# Fitting an antibody Fv to the toxin RelE

The target is the addiction module toxin RelE, from an unclassified member of the Acidobacteriota, and the sequence may be one domain of it.

Target: MIIITEERLIEYTKQHPDAASSLLRWGALVRAAKWRNVADTRRTFSHADPVGQCTIFNIKGNDYRLITGIDYGLQTVSLKHFLTHSEYNRGGWKKNC

Starting Fv: VH: EVQLVESGGGLVQPGGSLRLSCAASGFTDDTLFVHWVRQAPGKGLEWVASIFPGFGVTYYADSVKGRFTISADTSKNTAYLQMNSLRAEDTAVYYCARESLSDDDDYYEIAYWGQGTLVTVSS VL: DIQMTQSPSSLSASVGDRVTITCRASQSIENELAWYQQKPGKAPKLLIYSASSLQSGVPSRFSGSRSGTDFTLTISSLQPEDFATYYCQQRYIASRTFGQGTKVEIK

The predicted pose of the binder on its target:
């Protein structure tokens, strides 16, 4: 998969230094992957959660949520939000999905 | 088995430069950090630098920032430490170390260490 | 960077003794702390990860605990092979800083 907002990934590692290892590992696994559908995505990340046009990943256990858009046809992943557990539960991210 | 082999150590004068290499073989996971850790004679362990090879994200100890550069060549499964403006206090055994995931996949630790390469900075 | 302050710098003990080594982080690191053992002329060996989880193949006489930013390595009954230097390391951020070390010597 191609991460079309890679600069955001790096920015997220700076905003949350404790998540840096988990975020960078997530990014590397995404680059190596060739997902055709959500079932393939869940083979790489078993807790990946499709919500509308978004796919949500757990980062650093349950501490963070990474909100993404996946285009399986174009083989692209865009990063929309990187949220703490509490920010995620407030639900504001859903309006962009 | 995973093996890490450091090379490039030796004797150098103050102000000189060296380039250390860390070649990995066997099982490797390029989705985890590579570290350089040094130990001066009779002293403790000091973290020096880290790189995440996939994205080229680097971190440095304050004691080496601006003088040392960590890099990686993922096609060769090799990490490098370029050491410039060397000082006597840089004299140490330099270890290359790689992370592995724990059994629960949410934790990572430095589980693989090379045998080290000696750098001596002396007039 | 996160500073790791380890104490004592050295201790003397006899076989069978209970040994306690402490490490204090300069800020919260949650449970993101590892303990290493190093013998002369050897690379370090991982003992404990995630503050209290025992690495595979490490004897059960080793244990780790956390209280806030204070971490403890305990050897319940010291064995001859346990005379070594012990280091803590934070893994909370990518700058994997170490404590100064604790040398455990034969009394």
């Amino acid at each position: 998969m191609i991460i079309i907002t890679e600069e955001r990934l790096i920015e997220y590692t700076k905003q949350h230094p404790d998540a840096a290892s988990s975020l960078l590992r997530w990014g590397a696994l995404v680059r190596a992957a060739k997902w055709r559908n959500v079932a393939d995505t869940r083979r790489t990340f078993s807790h990946a959660d499709p919500v509308g046009q978004c796919t949500i990943f757990n980062i650093k256990g349950n501490d963070y949520r990474l909100i993404t858009g996946i285009d399986y046809g174009l083989q692209t992943v865009s990063l929309k939000h990187f949220l703490t557990h509490s920010e995620y539960n407030r639900g504001g991210w859903k309006k962009n999905c | 088995e995973v093996q890490l082999v450091e090379s490039g150590g030796g004797l150098v004068q103050p102000g000189g430069s060296l380039r250390l290499s860390c070649a990995a073989s066997g099982f490797t996971d390029d989705t985890l950090f590579v570290h350089w850790v040094r130990q001066a004679p009779g002293k403790g362990l000091e973290w020096v630098a880290s790189i995440f090879p996939g994205f080229g994200v680097t971190y440095y100890a304050d004691s080496v920032k601006g003088r040392f550069t960590i890099s990686a060549d993922t096609s060769k499964n090799t990490a490098y430490l370029q050491m410039n403006s060397l000082r006597a206090e840089d004299t140490a055994v330099y270890y290359c170390a790689r992370e592995s995931l724990s059994d629960d996949d949410d934790y990572y630790e430095i589980a693989y260490w090379g045998q080290g390469t000696l750098v001596t900075v002396s007039s | 960077d996160i500073q790791m302050t380890q104490s004592p710098s050295s201790l003397s003990a006899s076989v069978g003794d209970r040994v306690t080594i402490t490490c204090r982080a300069s800020q919260s690191i949650e449970n993101e702390l590892a303990w290493y053992q190093q013998k002369p002329g050897k690379a370090p060996k991982l003992l404990i990860y995630s503050a209290s989880s025992l690495q595979s193949g490490v004897p059960s006489r080793f244990s780790g605990s956390r209280s806030g930013t204070d971490f403890t390595l305990t050897i319940s009954s010291l064995q001859p092979e346990d005379f070594a230097t012990y280091y803590c390391q934070q893994r909370y951020i990518a700058s994997r800083t170490f404590g100064q070390g604790t040398k455990v010597e034969i009394k």

The site is mostly helical, spanning Glu6 to Arg31, with Lys60 and Asp63 in loops. HC and LC mark the antibody's heavy and light chains, each numbered sequentially, and unmarked residues are the target's. Every structure and outcome here is computed, and none comes from an assay. Each round changes the reference, the best design so far.

## The heavy chain around Leu24 and Arg25

Q: Round 1 is HC L32E + F33L + F52I. HC Leu32 rests on Arg25, HC Phe33 on Ser21 and Leu24, and HC Phe52 on Leu24, Arg25 and Ala28. Does this reduce binding?

A: Yes, predicted binding falls sharply, and no reliable pose emerges. Removing two rings may hollow out the interface, though no change can be blamed alone.

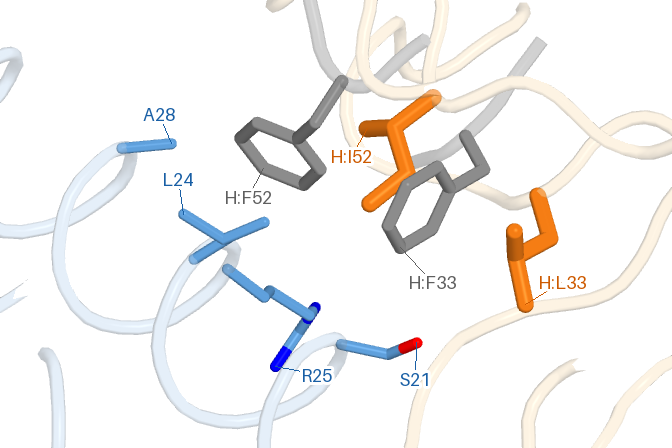
HC F52I and F33L beside Ser21, Leu24, Arg25 and Ala28, with old side chains gray, new ones orange and target residues blue. These views use one predicted model apiece and draw its polar contacts as dashes; the discussion ignores those that don't recur across predictions.

Q: Round 2, HC F33Y + I110L, alters the ring on Ser21 and Leu24, and an isoleucine with no steady target contact. Which way does binding move?

A: Steeply downward in the prediction, with no dependable pose. The added hydroxyl may not fit, or HC Ile110 may support its loop.

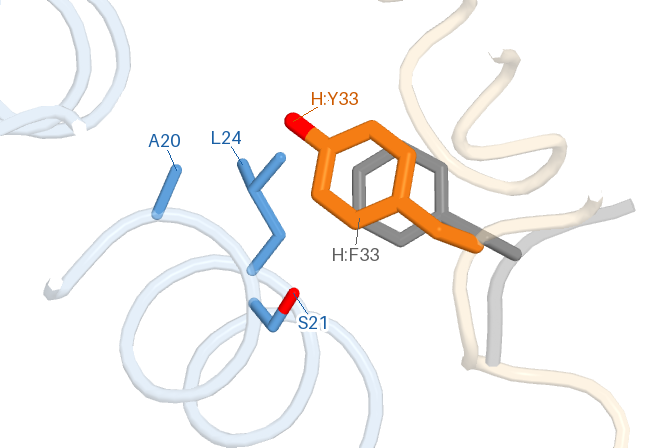
HC F33Y with Ala20, Ser21 and Leu24.

Q: Round 3 is HC F52L + D106G. HC Phe52 covers Leu24, Arg25 and Ala28, while HC Asp106 only grazes Gly61. Does this undermine the reference?

A: Yes, badly: the model cannot place the Fv with confidence. Leucine is hydrophobic but lacks the ring's flat face, and glycine may loosen CDR-H3.

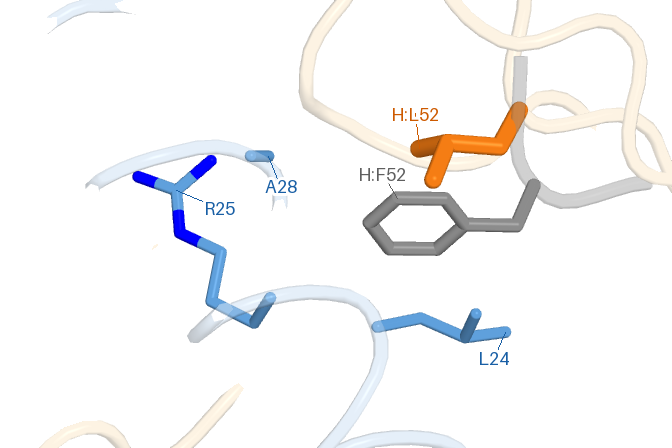
HC F52L with Leu24, Arg25 and Ala28.

Q: Round 4, HC D29E + F52W, lengthens HC Asp29, which forms a salt bridge with Arg25, and enlarges the same HC Phe52 ring. Does it reduce binding?

A: Yes, expected binding drops heavily, and the pose is uncertain. Charge and aromatic character are both preserved, so size may be the problem.

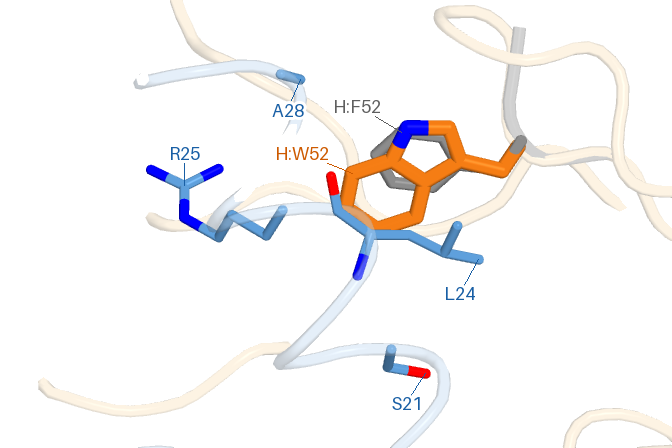
HC F52W, overlaid on the reference pose, with Ser21, Leu24, Arg25 and Ala28.

## CDR-H2 and the light chain edge

Q: Round 5 is HC F55L + HC D106N + LC R96Q. HC Phe55 nestles among Glu6, Leu9, Leu24, Gly27, Ala28 and Arg31. HC Asp106 grazes Gly61, and LC Arg96 hydrogen-bonds to Ser21. Which way does binding go?

A: Far downward, as modelled, without a trustworthy pose. Leucine probably underfills that broad patch, and glutamine may not reach Ser21.

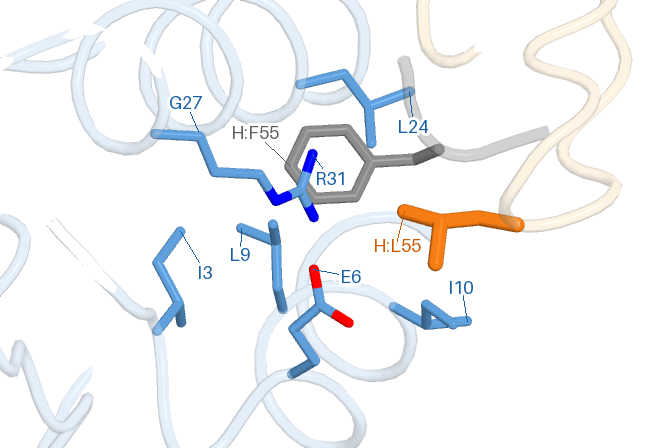
HC F55L with Ile3, Glu6, Leu9, Ile10, Leu24, Gly27 and Arg31.

Q: Round 6 is HC L32Q + HC F52V + LC E32N. HC Leu32 touches Arg25, HC Phe52 spans Leu24, Arg25 and Ala28, and LC Glu32 pairs with Lys60. Does this undermine the reference?

A: Yes, predicted binding is much poorer, and no convincing pose appears. Giving up a ring and a salt bridge together plausibly costs too much.

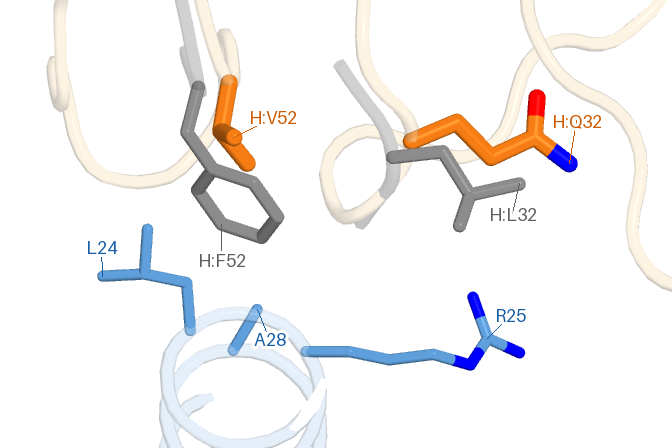
HC F52V and L32Q, overlaid on the reference pose, with Leu24, Arg25 and Ala28.

Q: Round 7, HC L32M + F52I + G54Y, changes the same two HC residues on Arg25, plus HC Gly54, whose backbone hydrogen-bonds to Arg31. Does it reduce binding?

A: Yes, computed binding falls a long way, leaving the pose unresolved. The missing HC Phe52 ring is again a suspect, though tyrosine might also crowd Arg31.

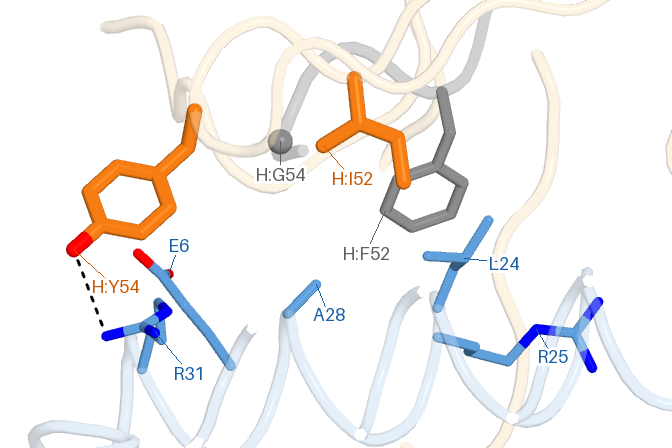
HC F52I and G54Y with Glu6, Leu24, Arg25, Ala28 and Arg31.

Q: Round 8 is HC T31S + HC Y59W + LC Y92T. HC Thr31 hydrogen-bonds to Arg25 and lies against it and Ala28. HC Tyr59 brushes Thr13 and Ala20, and LC Tyr92 rests on Asp18. What is the direction of any change?

A: Downward: predicted binding deteriorates. HC Trp59 gains Leu24, but HC Ser31 only skims Ala28, and LC Thr92 hardly reaches Pro17 and Asp18. HC Tyr108 also leaves Ser21, and LC Glu30 loses its salt bridge to Lys60 while moving away from the like-charged Asp18. The losses seem to outweigh the gains.

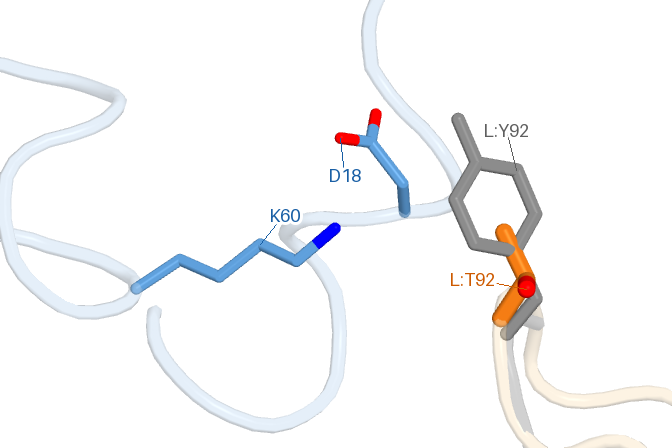
LC Y92T with Asp18 and Lys60.

Q: Round 9, HC F33D + LC Y92I + LC R96T, replaces the ring on Ser21 and Leu24, the ring on Asp18, and the arginine bonded to Ser21. Does it undermine the reference?

A: Yes, severely in the prediction, with no credible pose. Burying a charge against Leu24 is probably costly, and the shorter LC side chains may fall short of their partners.

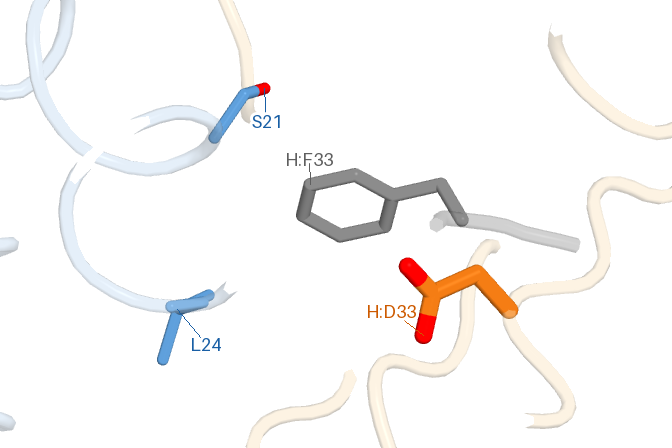
HC F33D, overlaid on the reference pose, with Ser21 and Leu24.

## The loops along Pro17 to Arg31

Q: Round 10 is HC G54V + L101I. HC Gly54 offers Arg31 a backbone hydrogen bond, and HC Leu101 leans on Arg25. Does this reduce binding?

A: No, it increases predicted binding, and the variant becomes the reference. HC Val54 keeps the hydrogen bond and adds packing against Ala28 and Arg31, while HC Ile101 still meets Arg25. The added surface is the likelier cause, but neither change is tested alone.

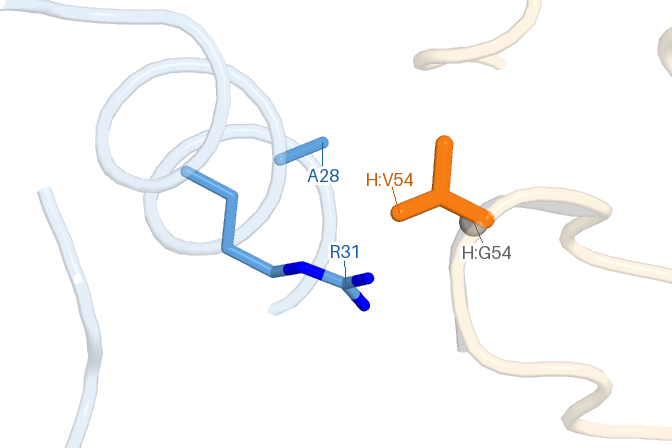
HC G54V with Ala28 and Arg31.

Q: Round 11, HC F52Y + F55L + I101L, changes the ring over Leu24, Arg25 and Ala28, the ring reaching from Glu6 and Leu9 to Arg31, and the isoleucine on Arg25. Which way does binding move?

A: Sharply downward by prediction, with no settled pose. HC Leu101 is tolerated in the starting design, so suspicion falls mainly on the two ring changes.

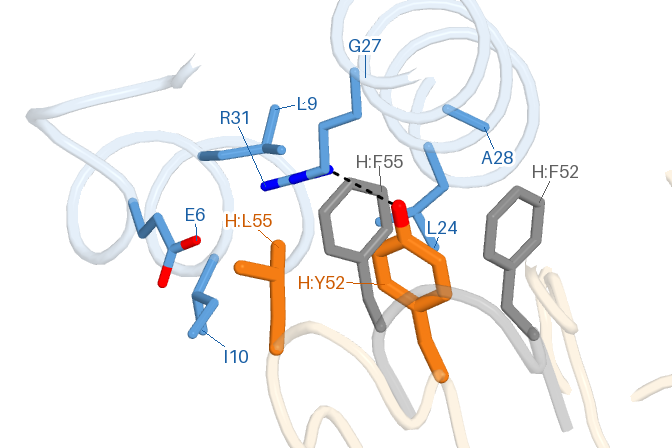
HC F55L and F52Y with Glu6, Leu9, Ile10, Leu24, Gly27, Ala28 and Arg31.

Q: Round 12 is HC T31A + HC Y108F + LC A94P. HC Thr31 bonds to Arg25 through backbone and side chain, and touches Ala28. HC Tyr108 lies on Ser21 and Arg25, and LC Ala94 has no lasting contact. Does this undermine the reference?

A: No, it builds on it: modelled binding improves, and this is the new reference. HC Ala31 keeps only the backbone bond, HC Phe108 adds Ser22, and LC Pro94 settles on Pro17 and Ala20. Closer nonpolar packing may more than repay what threonine provided.

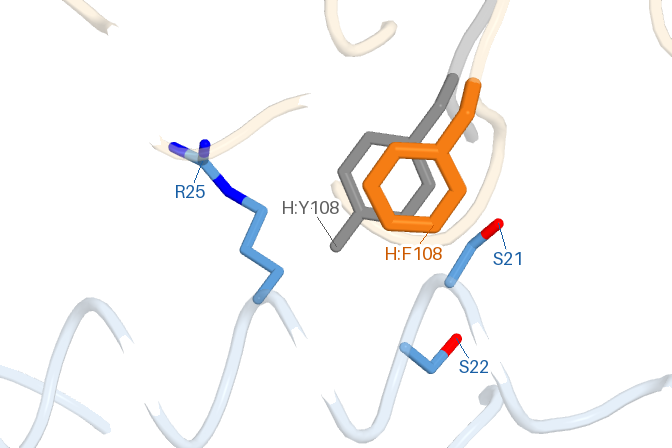
HC Y108F with Ser21, Ser22 and Arg25.

Q: Round 13 is HC L32F + F52I + F108V. HC Leu32 now barely meets Arg25, HC Phe52 covers Leu24, Arg25 and Ala28, and HC Phe108 covers Ser21, Ser22 and Arg25. Does this reduce binding?

A: Yes, predicted binding falls greatly, and the pose shifts. HC Phe32 reaches Ser21, Leu24 and Arg25, but HC Ile52 holds only Leu24 and HC Val108 loses steady contact. HC Asp29 and HC Ala31 release Arg25, and HC Phe33 leaves Ser21. New hydrogen bonds, HC Ser102 to Arg25 and LC Tyr92 to Lys60, apparently cannot compensate.

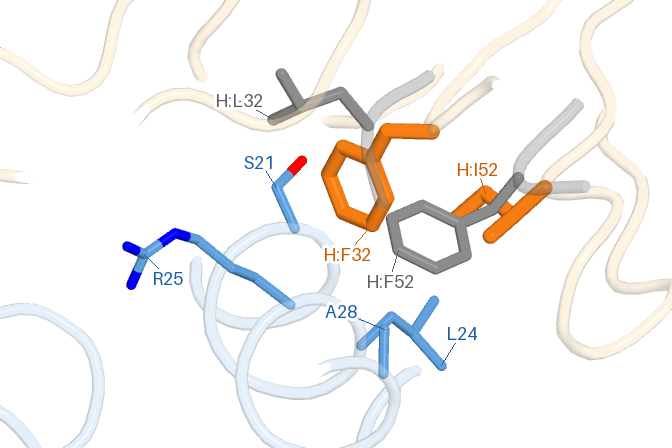
HC F52I and L32F with Ser21, Leu24, Arg25 and Ala28.

Q: Round 14, HC A31T + F108Y, restores two starting residues. HC Ala31 has its backbone bond to Arg25, and HC Phe108 sits on Ser21, Ser22 and Arg25. What is the direction of any change?

A: Downward: expected binding weakens. HC Thr31 hydrogen-bonds to Arg25 and regains Ala28, but HC Tyr108 misses Ser22 and LC Pro94 slips off Pro17. So at least one of round 12's HC changes appears to matter alongside the proline.

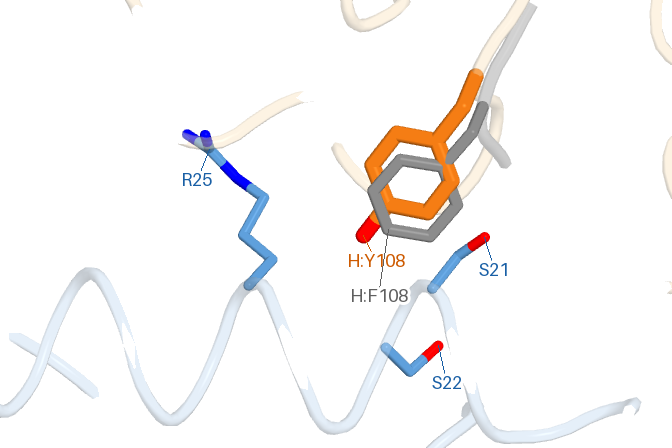
HC F108Y with Ser21, Ser22 and Arg25.

Q: Round 15, HC V34T + P53A, changes two residues that make no steady target contact. Does it undermine the reference?

A: No, predicted binding keeps pace, and the reference stays. Neither new residue engages the target, which probably explains the tie.

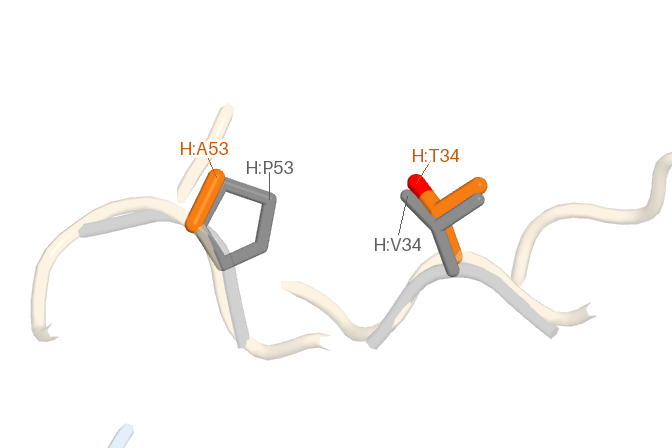
HC V34T and P53A, with no target residue close enough to draw.

## What RelE wants from a binder

The best design is round 12's, carrying HC T31A + G54V + L101I + Y108F and LC A94P. It is predicted to bind far better than the start, with a confidently modelled interface.

Final Fv: VH: EVQLVESGGGLVQPGGSLRLSCAASGFTDDALFVHWVRQAPGKGLEWVASIFPVFGVTYYADSVKGRFTISADTSKNTAYLQMNSLRAEDTAVYYCARESISDDDDYFEIAYWGQGTLVTVSS VL: DIQMTQSPSSLSASVGDRVTITCRASQSIENELAWYQQKPGKAPKLLIYSASSLQSGVPSRFSGSRSGTDFTLTISSLQPEDFATYYCQQRYIPSRTFGQGTKVEIK

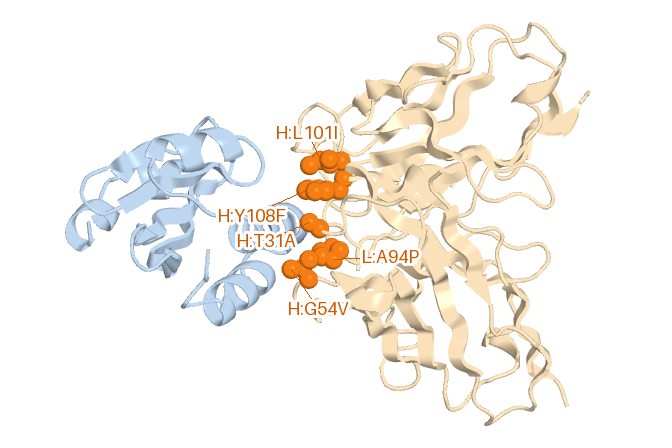
The final complex, with the target pale blue, the Fv pale orange and side chains that differ from the start as orange spheres.

The predictions favor phenylalanines at HC 33, 52 and 55, covering the helical face around Leu24. Every variant that replaces one fares far worse, although each carries other changes too.

Around that core, they favor compact nonpolar packing: HC Val54 on Ala28, HC Val57 on Ile10 and Leu24, HC Ile101 on Arg25, HC Phe108 on Ser21, Ser22 and Arg25, and LC Ile93 and LC Pro94 on Pro17. LC Tyr92 rests on Asp18.

The favored design also gives the target's basic residues partners. Arg25 has HC Asp29 and the backbone of HC Ala31, Arg31 has the backbone of HC Val54, and Lys60 has LC Glu30 and LC Glu32. LC Arg96 supplies a hydrogen bond to Ser21.

The predictions argue against shrinking, enlarging or adding polarity to the core rings, and against giving up established packing for a new contact elsewhere.